Side-chain swaps in a minibinder against a Spongiibacteraceae dehydrogenase

The target is a dehydrogenase from Spongiibacteraceae, or possibly one domain of it: MQSRNEYFYQLFSELQKQCKDKVAGHLGHSEESNEQLLNDLDTLLKQFGQKTDYVDLGGDILQRIISHYPDITPLMHRDLLWFCGGQCLHYLGDEELERYQLIEERYFQAEAANYREIRAQAFGMH

The starting design is a 63-residue minibinder: MPAELLARVTIYVDGREFTFEAYESRGPFRDARRYVQRAYPRASPRTVAYIVFLLVREFGLLA

The predicted pose of the binder on its target:
Amino acid sequence: MQSRNEYFYQLFSELQKQCKDKVAGHLGHSEESNEQLLNDLDTLLKQFGQKTDYVDLGGDILQRIISHYPDITPLMHRDLLWFCGGQCLHYLGDEELERYQLIEERYFQAEAANYREIRAQAFGMH
Amino acid sequence: MPAELLARVTIYVDGREFTFEAYESRGPFRDARRYVQRAYPRASPRTVAYIVFLLVREFGLLA
Repeated sequence: MQSRNEYFYQLFSELQKQCKDKVAGHLGHSEESNEQLLNDLDTLLKQFGQKTDYVDLGGDILQRIISHYPDITPLMHRDLLWFCGGQCLHYLGDEELERYQLIEERYFQAEAANYREIRAQAFGMH
Repeated sequence: MPAELLARVTIYVDGREFTFEAYESRGPFRDARRYVQRAYPRASPRTVAYIVFLLVREFGLLA
């Protein structure tokens, strides 16, 4: 996955898969709440990359998961919090924010950039 | 040809005014960070990232 949009689309697609797996038969949540979550994820993915409010919808989805789906929250990739921004940035630490800023600076300056590779280098292990 | 101005945005954070002009650039995050650090030199890394994100998003530089 090379582009920024392809990288985050893939992360949201994985989140959708986790939500579908975890809400099936889940006794702690209403069927209406689960249906709304899955419908919103489907809407987000259909609108992804367009000049719409899909990023705001994304942020609403993530905050709903954090507040109401503690079994899904650990499966949510933290990069999604950076992507959606706004109030989601409150869940990220100062070092994470600095690394995300570095990733974006490197990505937008590079020719033929690969977002996954740049992200891996910024969060790379010693 | 000179770079075309894409957007001019003014925001207020903690009672501070930030005005940033975005031109066609391959470094929107770097340009915004440098501006914010110059305009608010005591800002924490969290505050810098927040303001930079608002500026870049307001410019529509994230596709």

The site is mostly helical. One part of the target offers an acid-rich stretch running through D94, L97, E98, Q101, E104, E105, F108 and Q109. Beside it lie W82 to G86, L89 and H90, along with R4, V55 and D56. The binder meets this surface with two helices and the loop leading into the first.

All the structures and effects here come from comparing computed models, and none is measured. Every swap is in the binder, and each variant is made from and judged against the parent sequence, meaning the best design up to that point.

The first variant combines R26F and R46Y. R26, in the binder's loop, makes a backbone hydrogen bond with target Q109 and a salt bridge with E111. R46, on the second helix, hydrogen-bonds to the target backbone at L89 and L92, pairs with D94 and rests on L97. The predicted effect is unfavorable for binding, and the pair is dropped. The model cannot place this variant reliably. Both swaps remove a positive charge facing an acidic residue, which may be the trouble, but their effects cannot be separated.

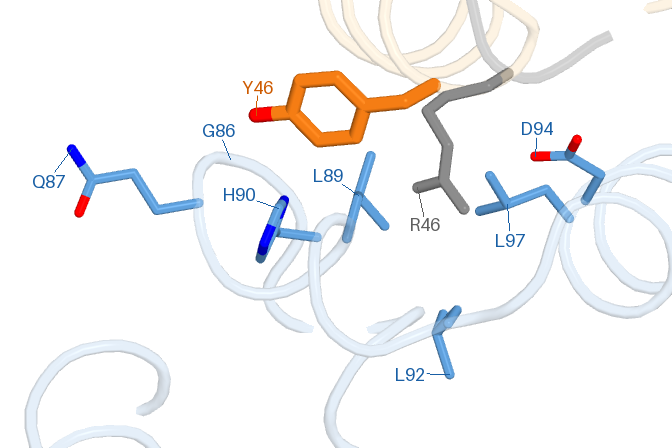
Binder R46Y near target L89, L92, D94 and L97, with the old side chain gray, the new one orange and the target's residues blue. Only one of the repeated predictions is pictured each time, with dashes for its possible hydrogen bonds; the text goes by what most predictions agree on, which may be fewer bonds.

R33H changes an arginine on the first helix that lies against target E105 and forms a salt bridge with it. Against the parent sequence, this variant loses heavily on predicted affinity. No dependable binding geometry emerges. Histidine is shorter and mostly uncharged at neutral pH, so it presumably cannot replace the ion pair.

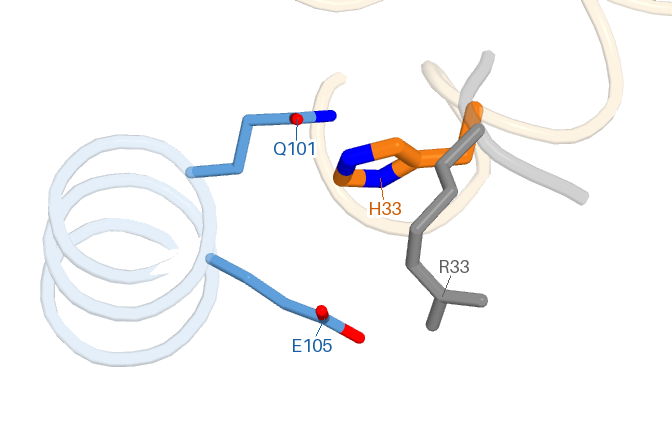
Binder R33H with target Q101 and E105.

P45T and Y50E come together on the second helix, where P45 sits against target E98 and Y50 only grazes G86 and L89. What the pair produces is tighter predicted binding, and it becomes the parent sequence. T45 keeps the contact with E98 and adds a hydrogen bond, which proline's side chain cannot make. E50 stays at the margin, near target L89 and H90, while binder F53 gains contact with C84. The hydrogen bond is a plausible contributor, though neither swap is tested alone.

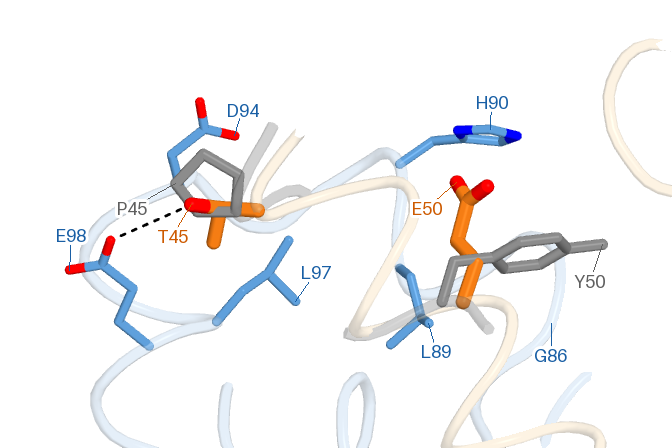
Binder P45T and Y50E with target L89, H90, D94, L97 and E98.

A63S alters the binder's last residue, which in this parent just brushes target N5. Carrying it, the design is predicted to bind about as well as before, so the parent stays. The serine makes only a glancing contact with target Y54, and a loosely held chain end probably has little to contribute.

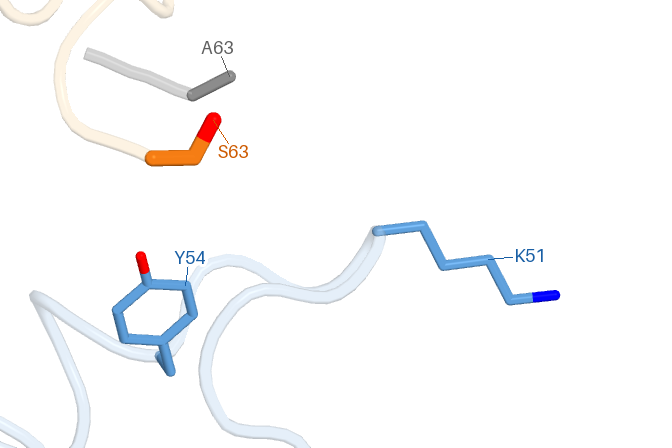
Binder A63S with target K51 and Y54.

P28S replaces a proline at the start of the first helix that leans on target F108. The computed effect is strongly unfavorable for binding, and the swap is set aside. The variant has no well-defined position on the target. This parent may depend on the proline ring, either for its contact with F108 or for stiffening the start of the helix.

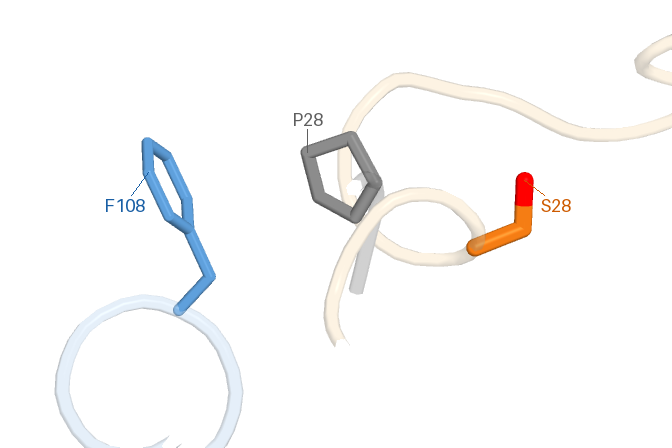
Binder P28S, laid onto the earlier design's pose, with target F108.

F29I changes the next residue along. F29 touches target W82, E104, E105 and F108, and its backbone hydrogen-bonds to Q101. Against the parent sequence, this variant wins on predicted affinity and takes its place. I29 holds on to E104, E105 and F108, and the surrounding contacts shift. Binder R33 gains a salt bridge with target E98 and a hydrogen bond to Q101, and binder V52 now meets W82. In exchange, binder T45 loses its hydrogen bond to E98 and L62 leaves F108. A smaller hydrophobic side chain seems to let the helices settle more favorably.

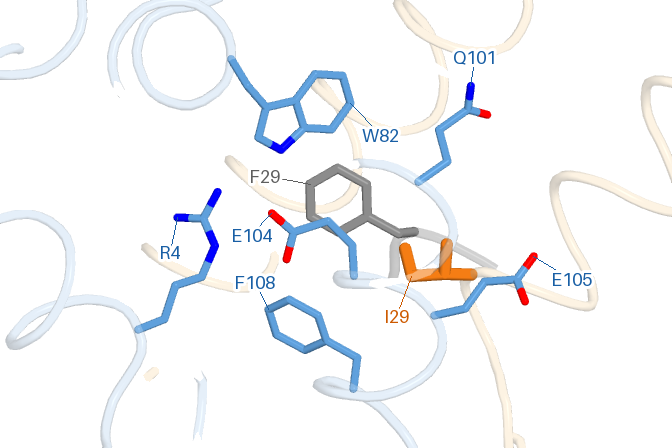
Binder F29I with target W82, Q101, E104, E105 and F108.

R30A shortens a first-helix arginine that lies along target E105. The result is much weaker predicted binding, so R30 stays. Alanine hardly reaches E105, and its neighbors suffer too: binder I29 loses target F108, and R33 no longer lies closely against Q101 and E105. The long side chain probably helps seat this whole stretch of helix, with a charge that suits the acidic surface.

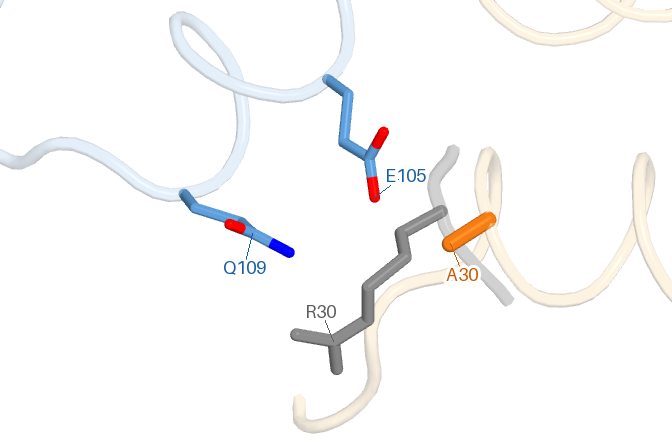
Binder R30A with target E105 and Q109.

R33G removes a side chain that now forms salt bridges with target E98 and E105 and a hydrogen bond with Q101. Carrying it, the design is expected to be a far weaker binder than the parent. The model finds no convincing complex. Glycine can also loosen a helix, but since histidine fared badly too, the simplest reading is that this position needs arginine's reach and charge.

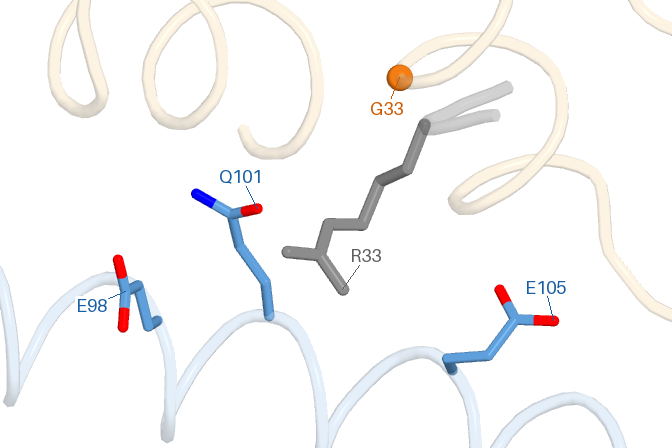
Binder R33G with target E98, Q101 and E105.

F53L swaps the second-helix ring that covers target W82, C84 and G85. The predicted effect is roughly neutral for binding, and F53 is retained. Leucine keeps only W82, but binder R57 picks up hydrogen bonds to the target backbone at F83 and C84. Binder R46 trades L97 for L89, while V52 loses W82 and R33 loses some contact with E105. The gains and losses apparently cancel.

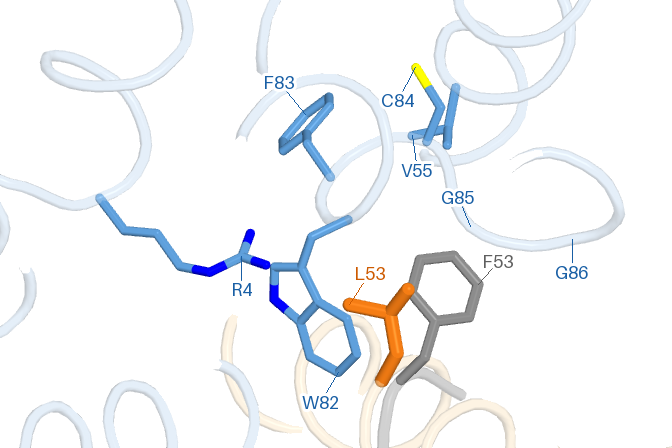
Binder F53L with target W82, F83, C84 and G85.

F53I and F59L replace that same ring and another on the second helix, F59, which rests against target F108. Against the parent sequence, this variant loses by a wide margin on predicted affinity and is discarded. Its placement on the target is uncertain. Isoleucine branches close to the backbone and may fit where leucine did only with difficulty, or the loss of the ring beside F108 may be responsible.

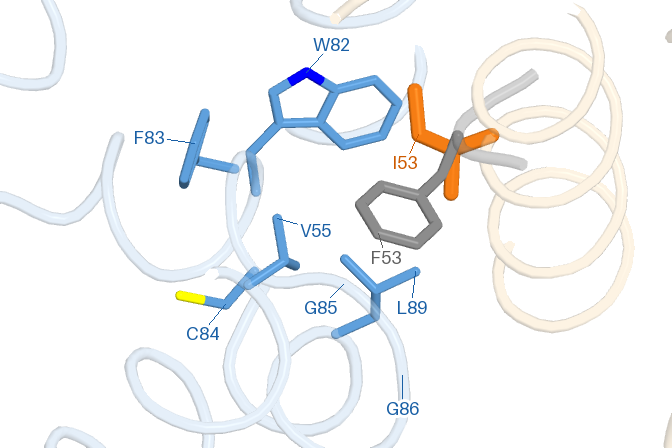
Binder F53I with target V55, W82, C84 and G85.

P28S returns, now in a parent that carries I29, where the proline only skims target F108. This time it produces tighter predicted binding and is carried forward. S28 has no lasting contact with the target, but binder R26 now lies against Q109 and hydrogen-bonds to its backbone, while R33 gives up some contact with E105. Serine may free the adjoining loop to approach the target. The two parents differ only by F29I, so a single neighbor reverses the verdict on this swap.

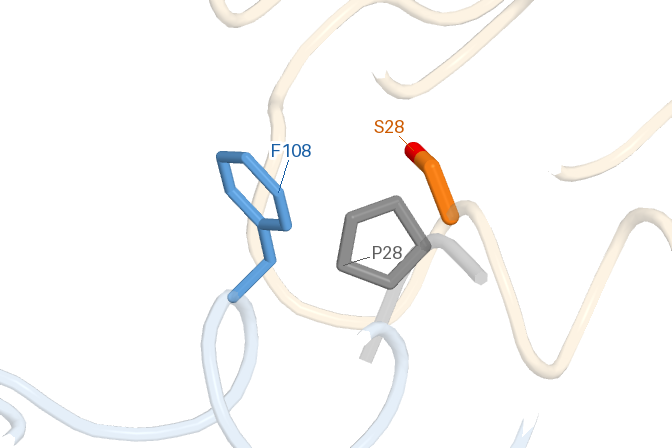
Binder P28S with target F108.

R30A and F53R are paired next, taking out the arginine along target E105 and the ring over W82, C84 and G85. Carrying both, the design is predicted to bind far more weakly, and neither is kept. On paper it looks well connected. A30 still touches E105, and R53 keeps the ring's partners while hydrogen-bonding to the C84 backbone. Binder R46 pairs with target D94, and E50 engages G86 and L89. These contacts do not explain the drop, although R30A was already costly in an earlier parent.

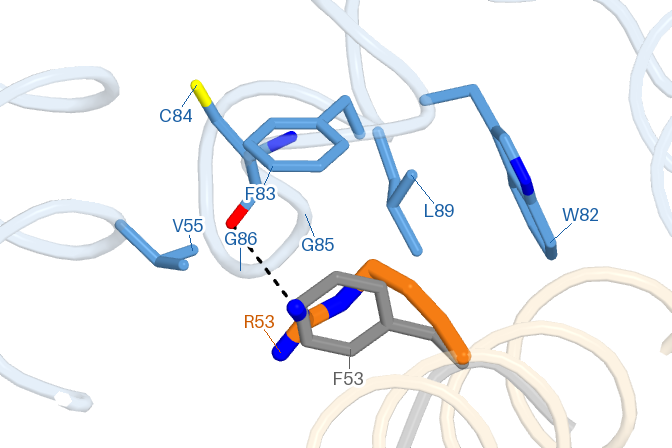
Binder F53R with target W82, F83, C84 and G85.

V56I and L61T both fall on the second helix. V56 nestles among target R4, E104 and F108, and L61 touches K51. The computed effect is strongly unfavorable for binding, leaving the parent unchanged. T61 still meets K51, but I56 keeps only E104. Binder R26 shifts from target Q109 to Y107, F108 and A110, and I29 loses E104. An extra carbon at position 56 may crowd a snug spot, though L61T could share the blame.

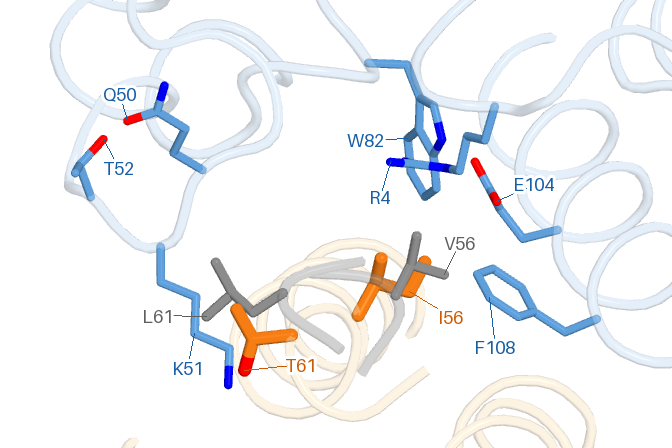
Binder V56I and L61T with target R4, K51, E104 and F108.

F53R is then tried alone, again replacing the ring over target W82, C84 and G85. Against the parent sequence, it loses badly on predicted affinity and is rejected. Arginine keeps those contacts and adds hydrogen bonds to the target backbone at F83 and C84, while binder E50 gains L89. The cost of partly burying a charge beside W82 probably outweighs the new bonds, which fits with nonpolar leucine being tolerated.

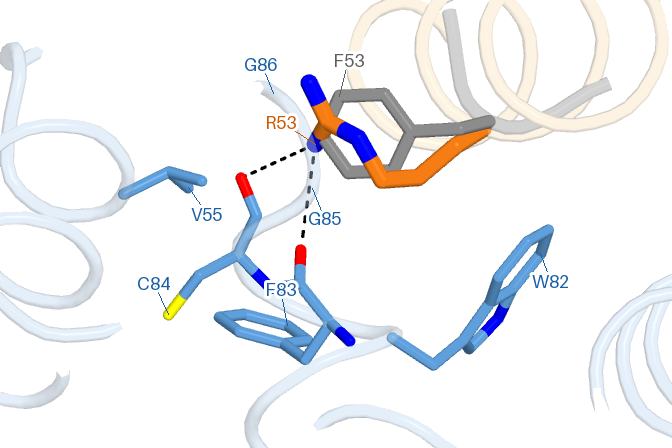
Binder F53R with target V55, W82, F83, C84 and G85.

I29T changes the isoleucine lying against target E104, E105 and F108. What it produces is much weaker predicted binding, so I29 remains. The model cannot settle on a bound arrangement. Threonine is branched like isoleucine but smaller and polar, which suggests that the hydrophobic surface against F108 and the glutamates' carbon chains matters.

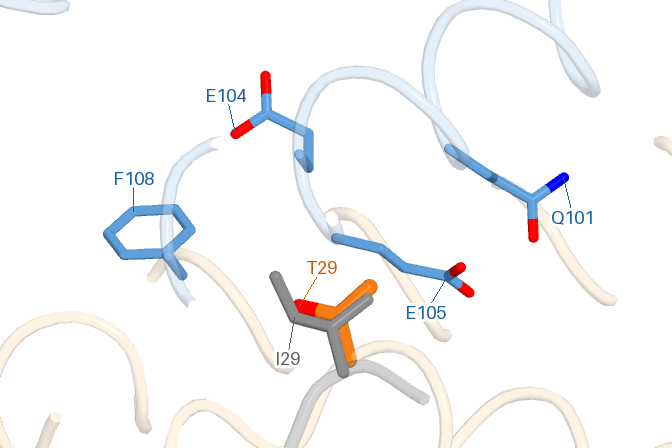
Binder I29T with target Q101, E104, E105 and F108.

I29Y puts a large aromatic residue in the same spot, in place of the isoleucine against target E104, E105 and F108. With it, the design is expected to bind far less well than the parent, which stands. Again there is no trustworthy geometry to inspect. Phenylalanine was workable here earlier but inferior to isoleucine, and tyrosine probably adds unwelcome bulk along with a hydroxyl that is hard to bury.

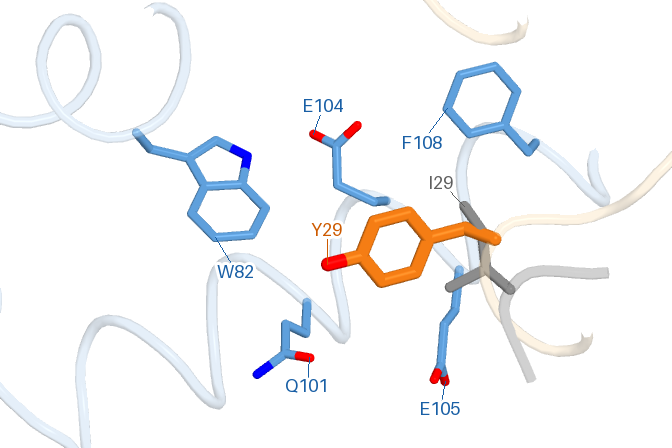
Binder I29Y with target W82, E104, E105 and F108.

I29L and V52I make a chemically conservative pair. I29 touches target E104, E105 and F108, while V52 touches W82, Q101 and E104. The predicted effect is strongly unfavorable for binding, and both swaps are dropped. L29 retains only F108, and I52 only Q101. Binder R26 loses target Q109 and R30 loses E105, despite some gains for R33 at E105 and R46 at D94. Shape appears to matter as well as hydrophobicity here, though either swap could be the cause.

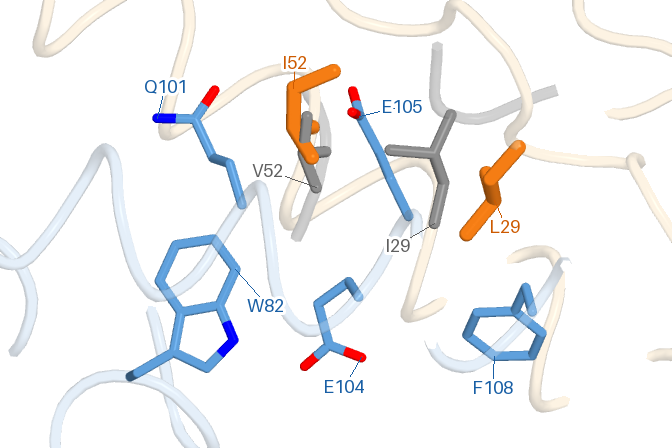
Binder I29L and V52I with target W82, Q101, E104, E105 and F108.

S25I comes with A63S. S25, in the binder's loop, is only just within reach of target F108, and A63 has no consistent partner. Against the parent sequence, this variant wins on predicted affinity and is adopted. I25 lies against the F108 ring, while S63 merely brushes target N5 and K51. The new hydrophobic contact is the likelier source of the gain, since A63S was neutral in an earlier parent, but S25I is never tested alone.

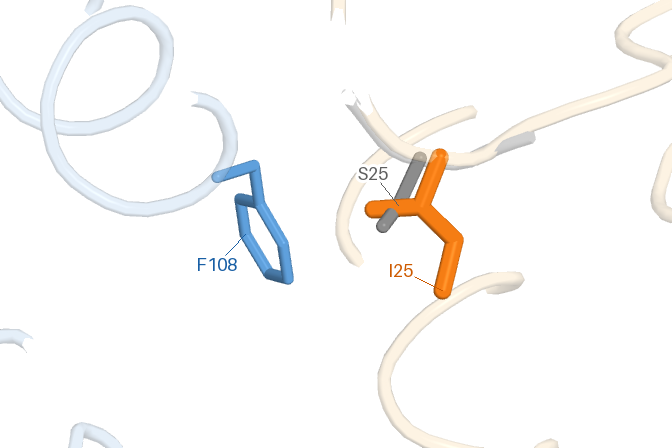
Binder S25I with target F108.

I29Y is tried in this new parent, where the isoleucine still meets target E104, E105 and F108. It produces much weaker predicted binding and is not kept. Once more the model cannot position the binder with any certainty, so the added contact at position 25 does not seem to make up for tyrosine's poor fit.

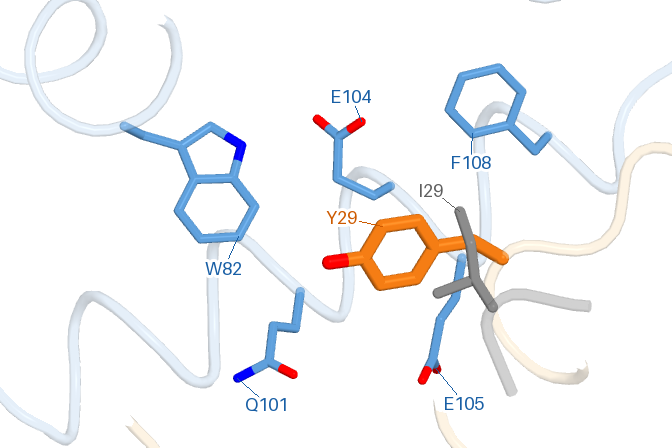
Binder I29Y with target W82, Q101, E104, E105 and F108.

The best design overall carries S25I, P28S, F29I, P45T, Y50E and A63S. It has a confidently modelled interface and is predicted to bind far better than the start: MPAELLARVTIYVDGREFTFEAYEIRGSIRDARRYVQRAYPRASTRTVAEIVFLLVREFGLLS

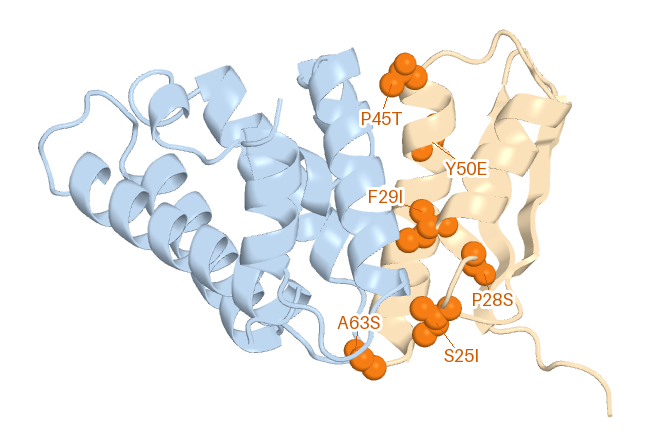
The whole final complex, with the target pale blue, the binder pale orange and the side chains that differ from the start as orange spheres.

For this target, the predictions favor hydrophobic side chains around F108 and W82, with arginines facing the acidic residues nearby. Binder I25, I29, V56 and F59 gather around target F108, and isoleucine is the best residue tried at position 29. Binder A49, V52 and F53 cover target W82, with position 53 accepting phenylalanine or leucine. Binder R33 reaches target E98, Q101 and E105, supported by R30 along E105. In the final model, binder R46 also holds the target backbone at L89 and L92, T45 rests on D94, L97 and E98, and R57 pairs with D56, though none of these three is tested alone. Serine at binder position 28 is favored only once I29 is present, and position 63 seems to matter little.

The predictions argue against shortening binder R30 or R33, putting threonine or tyrosine at 29, and placing arginine at 53, even though it adds hydrogen bonds. Enlarging V52 or V56 and replacing R26, R46 or F59 also look risky, but that evidence comes only from paired swaps.